A nanobody against a Brevundimonas DUF2794 protein

The starting design is a 115-residue nanobody that sits against a helix and a neighbouring strand of its target, a DUF2794 domain-containing protein from Brevundimonas. All structures and binding outcomes here are computed, not measured.

Target: MSLDTSPDRPLAGPVFFDRRELDLVLRVYGRMVAQGEWRDYSVAGHKDFAEFAVFRRSGDAPLYRIEKRPALQAKQGQWAVIGEGGQILRRGRDLAQALRVFDARKFNVVE

Starting design: QVQLQESGGGLVQAGGSLRLSCAVSGITFSVYLMYWYRQAPGKQRELVAIIINSNLPFYADSAKGRFTISRDNTKNTVYLQMDNLKPEDTAVYYCNARKYLDRYWGQGTQVTVSS

Numbering is sequential along each chain, not an antibody scheme, and residues belong to the binder unless marked as the target's. CDR2 covers the helix: I50 lies on target G30, I52 on target L26 and R27, L56 on target R27, and F58 across target R27, G30 and R31. Framework L47 meets target V33, while L33 of CDR1 nestles among target L26, Y29 and Y41. CDR3 takes the strand, with Y100 against target Y41 and V43, and R98 and R103 in salt bridges with target D40. This design is the current lead until a variant beats it.

In round 1, with I52R, L56D, Y59I and R103A in place, predicted binding is far weaker than for the current lead. No reliable pose emerges. Two hydrophobic contacts on the helix become charged, with R52 probably near the like charge of target R27, and alanine cannot keep the bridge to target D40. Any of these could contribute.

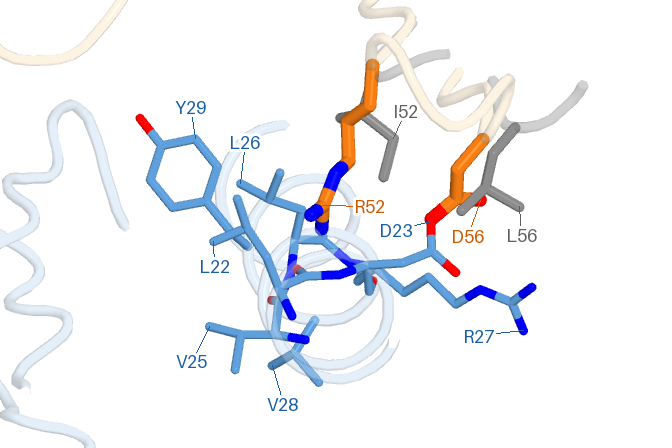
I52R and L56D laid onto the earlier pose near target L26 and R27, with old side chains gray, new ones orange and target residues blue. Only one of the repeated predictions is pictured each time, with dashes for its possible hydrogen bonds; the description keeps to bonds found in a majority of the models.

Round 2 brings L33P, F58N and R98Y, which are predicted to underperform the current lead by a wide margin. The variant cannot be placed with confidence. Proline may distort CDR1, asparagine removes the ring lying over target G30, and tyrosine lacks the charge that pairs with target D40.

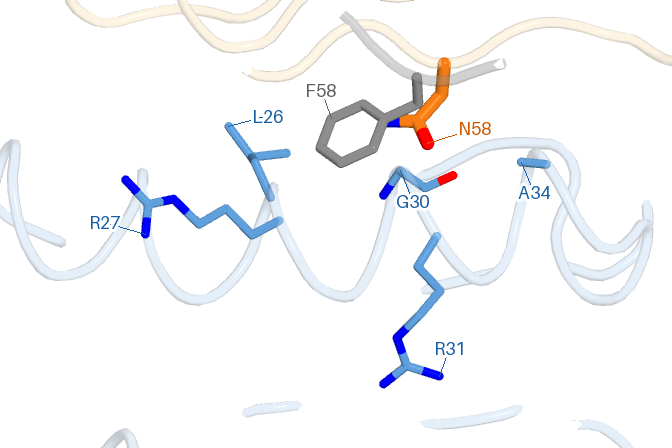
F58N beside target R27, G30 and R31.

In round 3, the I50T and Y100M variant is expected to engage the target far less strongly than the current lead. Its pose is uncertain. Threonine puts a hydroxyl at a nonpolar contact with target G30, and flexible methionine may fit target Y41 and V43 less well than the ring does.

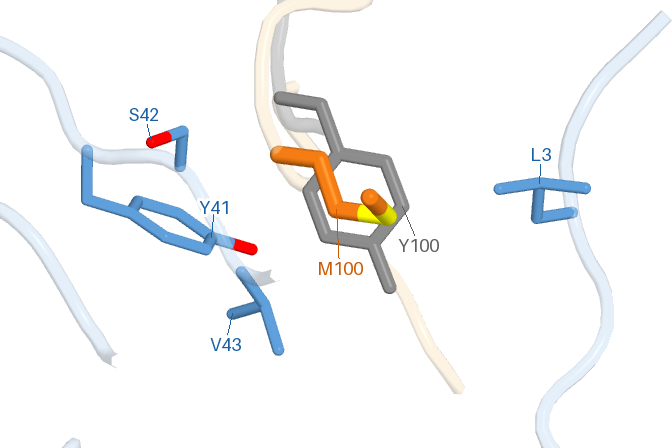
Y100M beside target Y41, S42 and V43.

Round 4 combines Y35G, L56D and Y59L into a far weaker predicted binder than the current lead. There is no dependable pose to explain this. Both tyrosines only graze the target, but glycine at 35 may loosen the nanobody's own sheet, and aspartate gives up leucine's nonpolar surface against target R27.

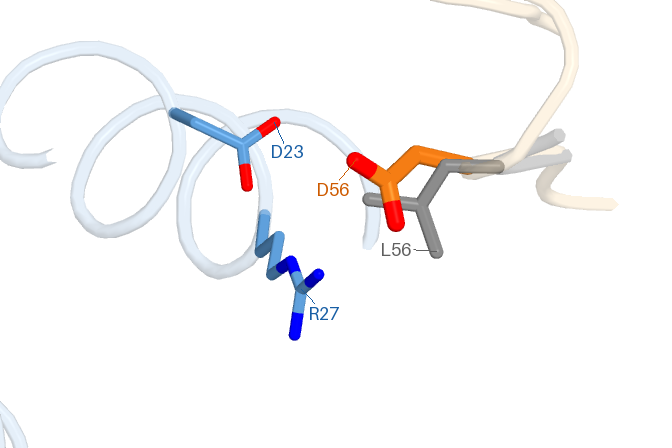
L56D laid onto the earlier pose near target D23 and R27.

With I52Y and F58L in round 5, modelled binding is far weaker than for the current lead. Both positions rest on the helix around target R27, and their new contacts are unresolved. Tyrosine may be too bulky at 52, or leucine too small to replace the flat ring at 58.

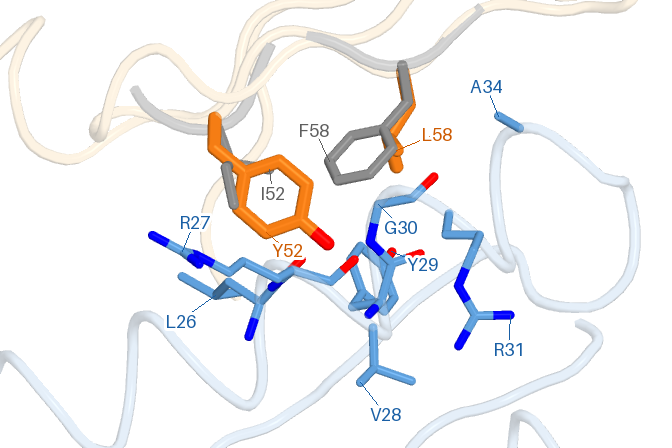
I52Y and F58L laid onto the earlier pose near target L26, R27, G30 and R31.

The round 6 binder carries Y35W and Y100F and is predicted to fall far short of the current lead. Locally it looks sound: W35 settles against target Y29 and V33, while F100 keeps the old packing, reaches target L22 and makes a backbone hydrogen bond to target Y41. However, R98 loses its salt bridge to target D40. Added packing need not improve the interface as a whole.

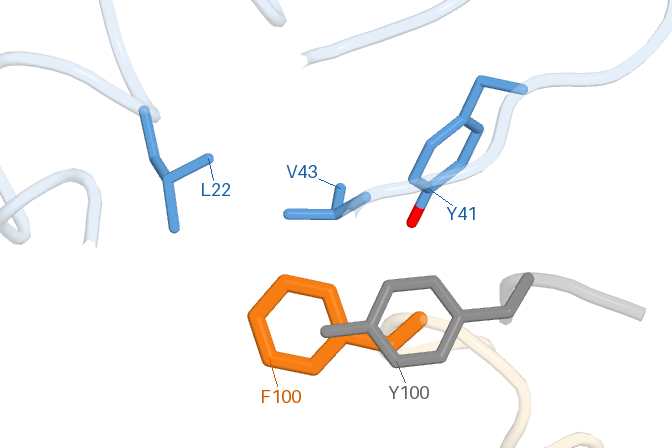
Y100F among target L22, Y41 and V43.

In round 7, the I52F, F58Q and Y100M variant is computed to engage the target far less strongly than the current lead. No clear binding mode appears. As in round 5, a ring arrives at 52 and leaves 58, which suggests that the helix suits the original arrangement, although Y100M may share the blame.

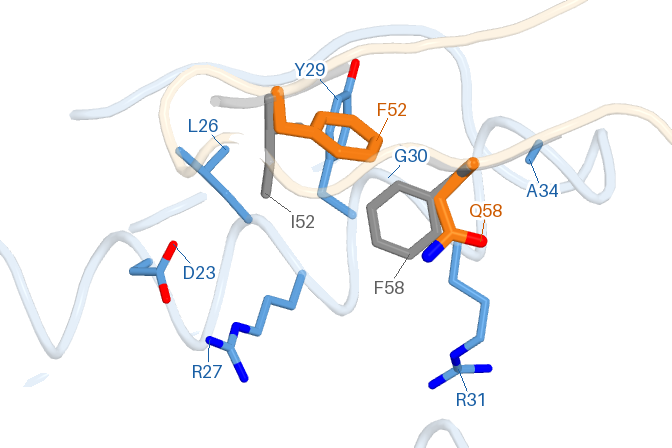
F58Q and I52F laid onto the earlier pose near target L26, R27, G30 and R31.

Round 8 pairs L33D with L56F, giving a far weaker predicted binder than the current lead. The pose is unreliable, but the aspartate is a reasonable suspect. L33 sits among target L26, Y29 and Y41, where a carboxylate would shed water without finding a positive partner.

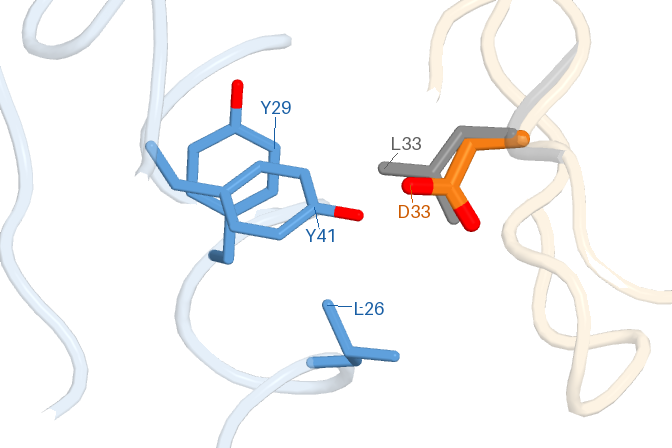
L33D laid onto the earlier pose among target L26, Y29 and Y41.

With Y59S and Y100S in round 9, predicted binding is far stronger than for the current lead. Where Y100 leans on the strand, S100 makes a backbone hydrogen bond to target Y41 and a hydrogen bond to the backbone of target V43. L101 now meets target S42, I52 gains target G30, and both I52 and F58 leave target R27. Position 59 only brushes target A34 either way, so the likelier cause is the small serine letting CDR3 approach the strand's backbone. Both substitutions are carried forward.

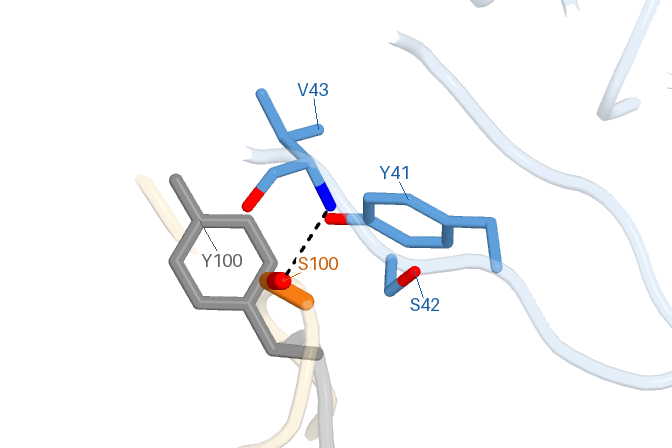
Y100S beside target Y41, S42 and V43.

Round 10 introduces L33R, I52K, L101I and R103K, which are expected to underperform the current lead greatly. No trustworthy pose results. The CDR3 substitutions are conservative, so suspicion falls on the two positive charges replacing hydrophobic side chains around target L26.

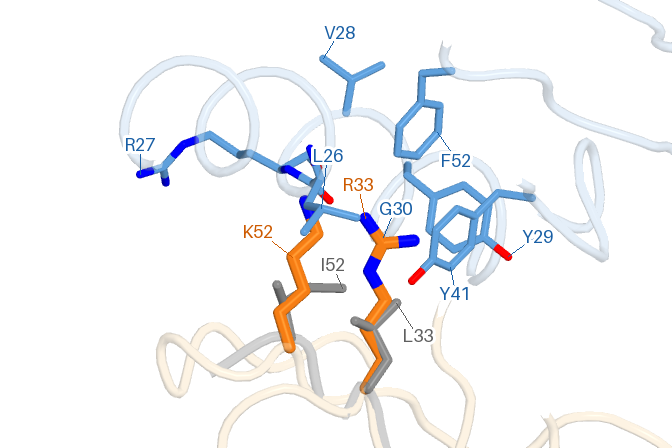
L33R and I52K laid onto the earlier pose near target L26, R27, Y29 and Y41.

In round 11, the Y35W and F58N variant is predicted to engage the target far less strongly than the current lead. W35 trades the hydrogen bond that Y35 now makes to target Y29 for packing, and N58 no longer reaches target R31. I52 also slips off target G30, and R98 loses a hydrogen bond to the backbone of target R39. Each substitution has appeared in an earlier large loss, but neither alone.

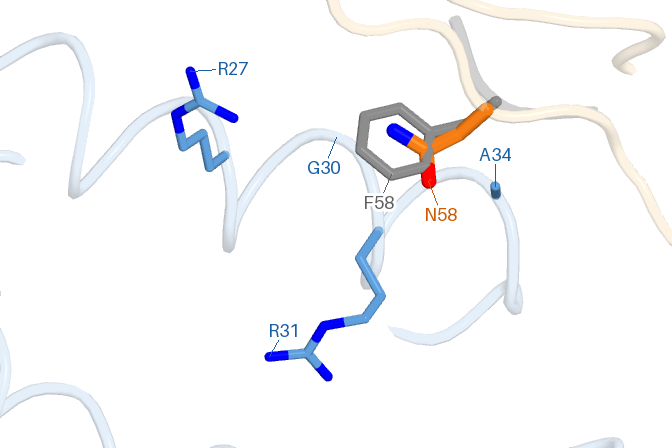
F58N beside target G30, R31 and A34.

Round 12 combines L56E, R98H, K99R and L101R into a stronger predicted binder than the current lead. E56 still lies along target R27 and adds a salt bridge to it. Glutamate's extra length may allow what aspartate does not, though both L56D variants carry other substitutions. H98 replaces the salt bridge to target D40 with a hydrogen bond and rests against target D40 and Y41, while R99 and R101 scarcely touch the target. Elsewhere, I52 and F58 regain target R27, Y35 loses its hydrogen bond, and R103 exchanges target D40 for the backbone of target R39. All four substitutions are kept.

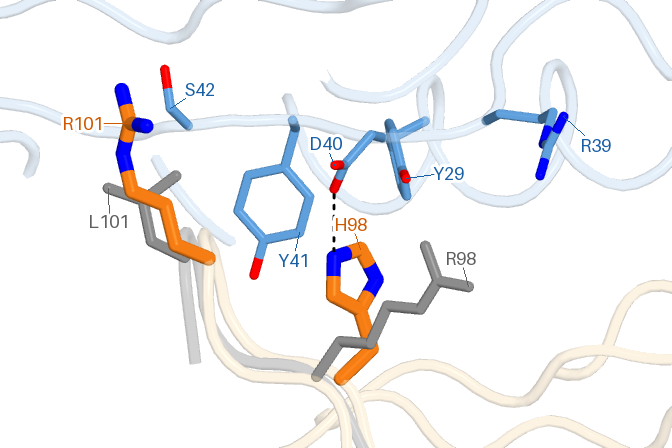
R98H and L101R beside target R39, D40, Y41 and S42.

With I50K and R99Q in round 13, computed binding is far weaker than for the current lead. The variant has no convincing pose. R99 is peripheral, whereas I50 presses on target G30 and V33, so a lysine on that nonpolar patch is the more plausible problem.

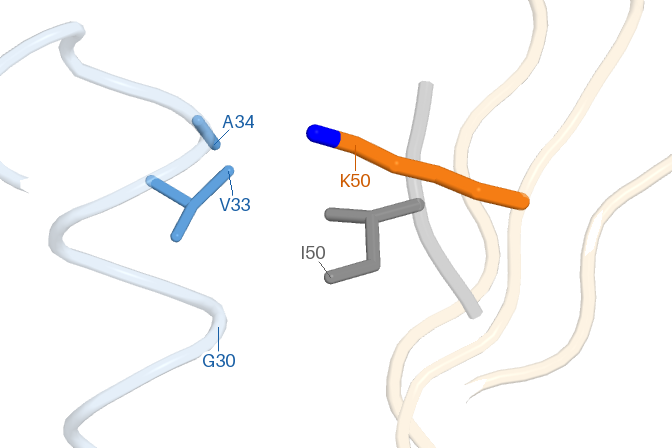
I50K beside target G30, V33 and A34.

The round 14 binder carries L33F, I52V, E56L and R101L and is predicted to underperform the current lead. F33 keeps all of leucine's partners, but the shorter V52 loses target R27, L56 cannot form the salt bridge, and L101 makes no lasting contact. S100 also loses its bond to the backbone of target V43. R103 recovers its bridge to target D40, apparently without making up the difference.

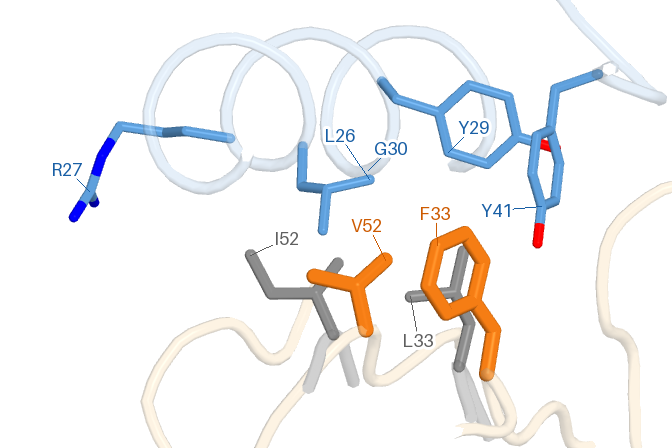
L33F and I52V near target L26, R27, Y29 and Y41.

In round 15, the Y35F, I50V, E56L and F58Y variant is expected to engage the target less strongly than the current lead. F35 meets target V33, and Y58 keeps the ring's contacts while hydrogen bonding to the backbone of target R27. S54 and H98 gain hydrogen bonds too. Yet V50 hardly reaches the helix and the E56 salt bridge is gone again, losses that may outweigh those gains.

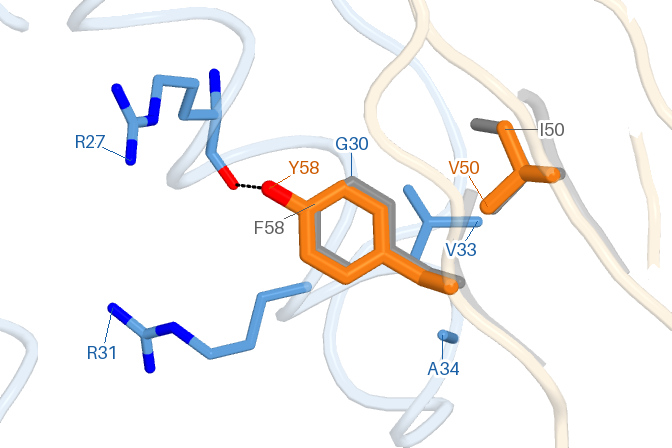
F58Y and I50V near target R27, G30, R31 and V33.

Round 16 pairs Y35G with S54R, giving a weaker predicted binder than the current lead. R54 turns a glancing contact with target D23 into a salt bridge, but also approaches the positive target R19. G35 offers no contact and I50 loses target V33, hinting that Y35 supports its neighbour. Either repulsion or lost support could explain the result.

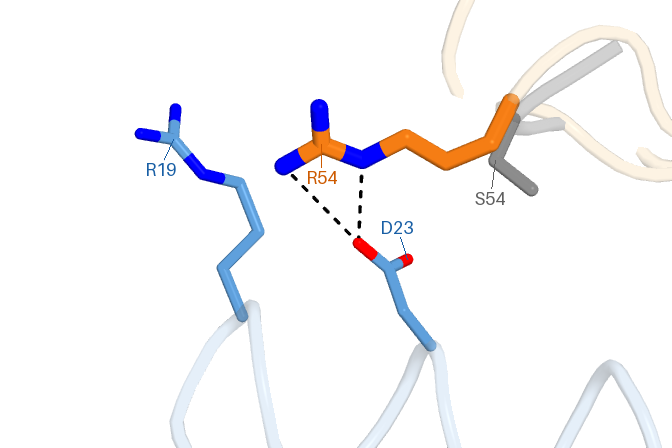
S54R near target R19 and D23.

With N53F, N55G and S59Y in round 17, predicted binding is stronger than for the current lead. N53 only skims the helix, whereas F53 covers target L22 and L26, nonpolar partners well suited to a ring. G55 makes no steady contact, though it may ease the CDR2 turn, and Y59 still only brushes target A34. R101 gains a salt bridge to target D40, a backbone-to-backbone hydrogen bond with target Y41 and contact with target S42. F53 is a plausible contributor, but its effect is not isolated. All three substitutions are kept.

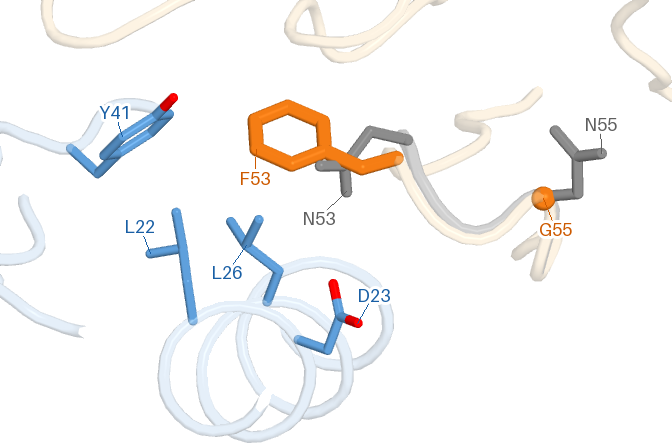
N53F and N55G near target L22, D23 and L26.

The round 17 design is the best overall and is predicted to bind far more strongly than the start. It carries N53F, N55G, L56E, R98H, K99R, Y100S and L101R, with position 59 back at tyrosine.

Final design: QVQLQESGGGLVQAGGSLRLSCAVSGITFSVYLMYWYRQAPGKQRELVAIIIFSGEPFYADSAKGRFTISRDNTKNTVYLQMDNLKPEDTAVYYCNAHRSRDRYWGQGTQVTVSS

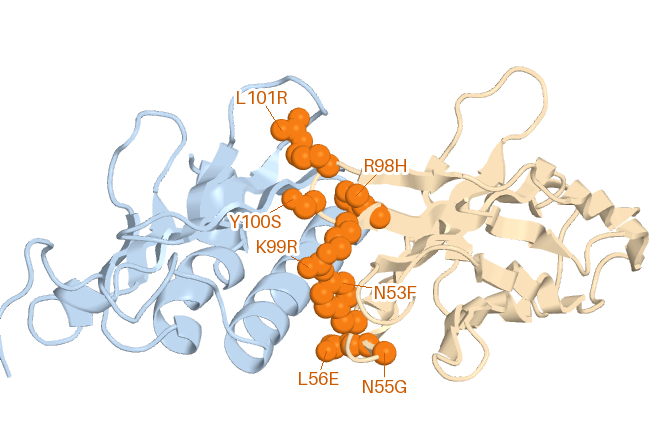
The final complex, with the target pale blue, the binder pale orange and side chains that differ from the start as orange spheres.

Because substitutions always come in groups, the preferences of single positions are inferences. Over the target helix, the predictions favor a hydrophobic face: leucines at 33 and 47, isoleucines at 50 and 52, and aromatic rings at 53, over target L22 and L26, and at 58, over target G30. At its edge they favor glutamate at 56, paired with target R27. Along the strand they favor polar contacts, with a small serine at 100 bonding to target Y41 and V43, H98 and R101 engaging target D40 and Y41, and R103 reaching the backbone of target R39.

The predictions disfavor designs that put charge at 33, 50 or 52, shorten either isoleucine, add a ring at 52, remove the ring at 58 or replace Y35. What they favor overall is new contact that leaves both the helix packing and the strand hydrogen bonds intact.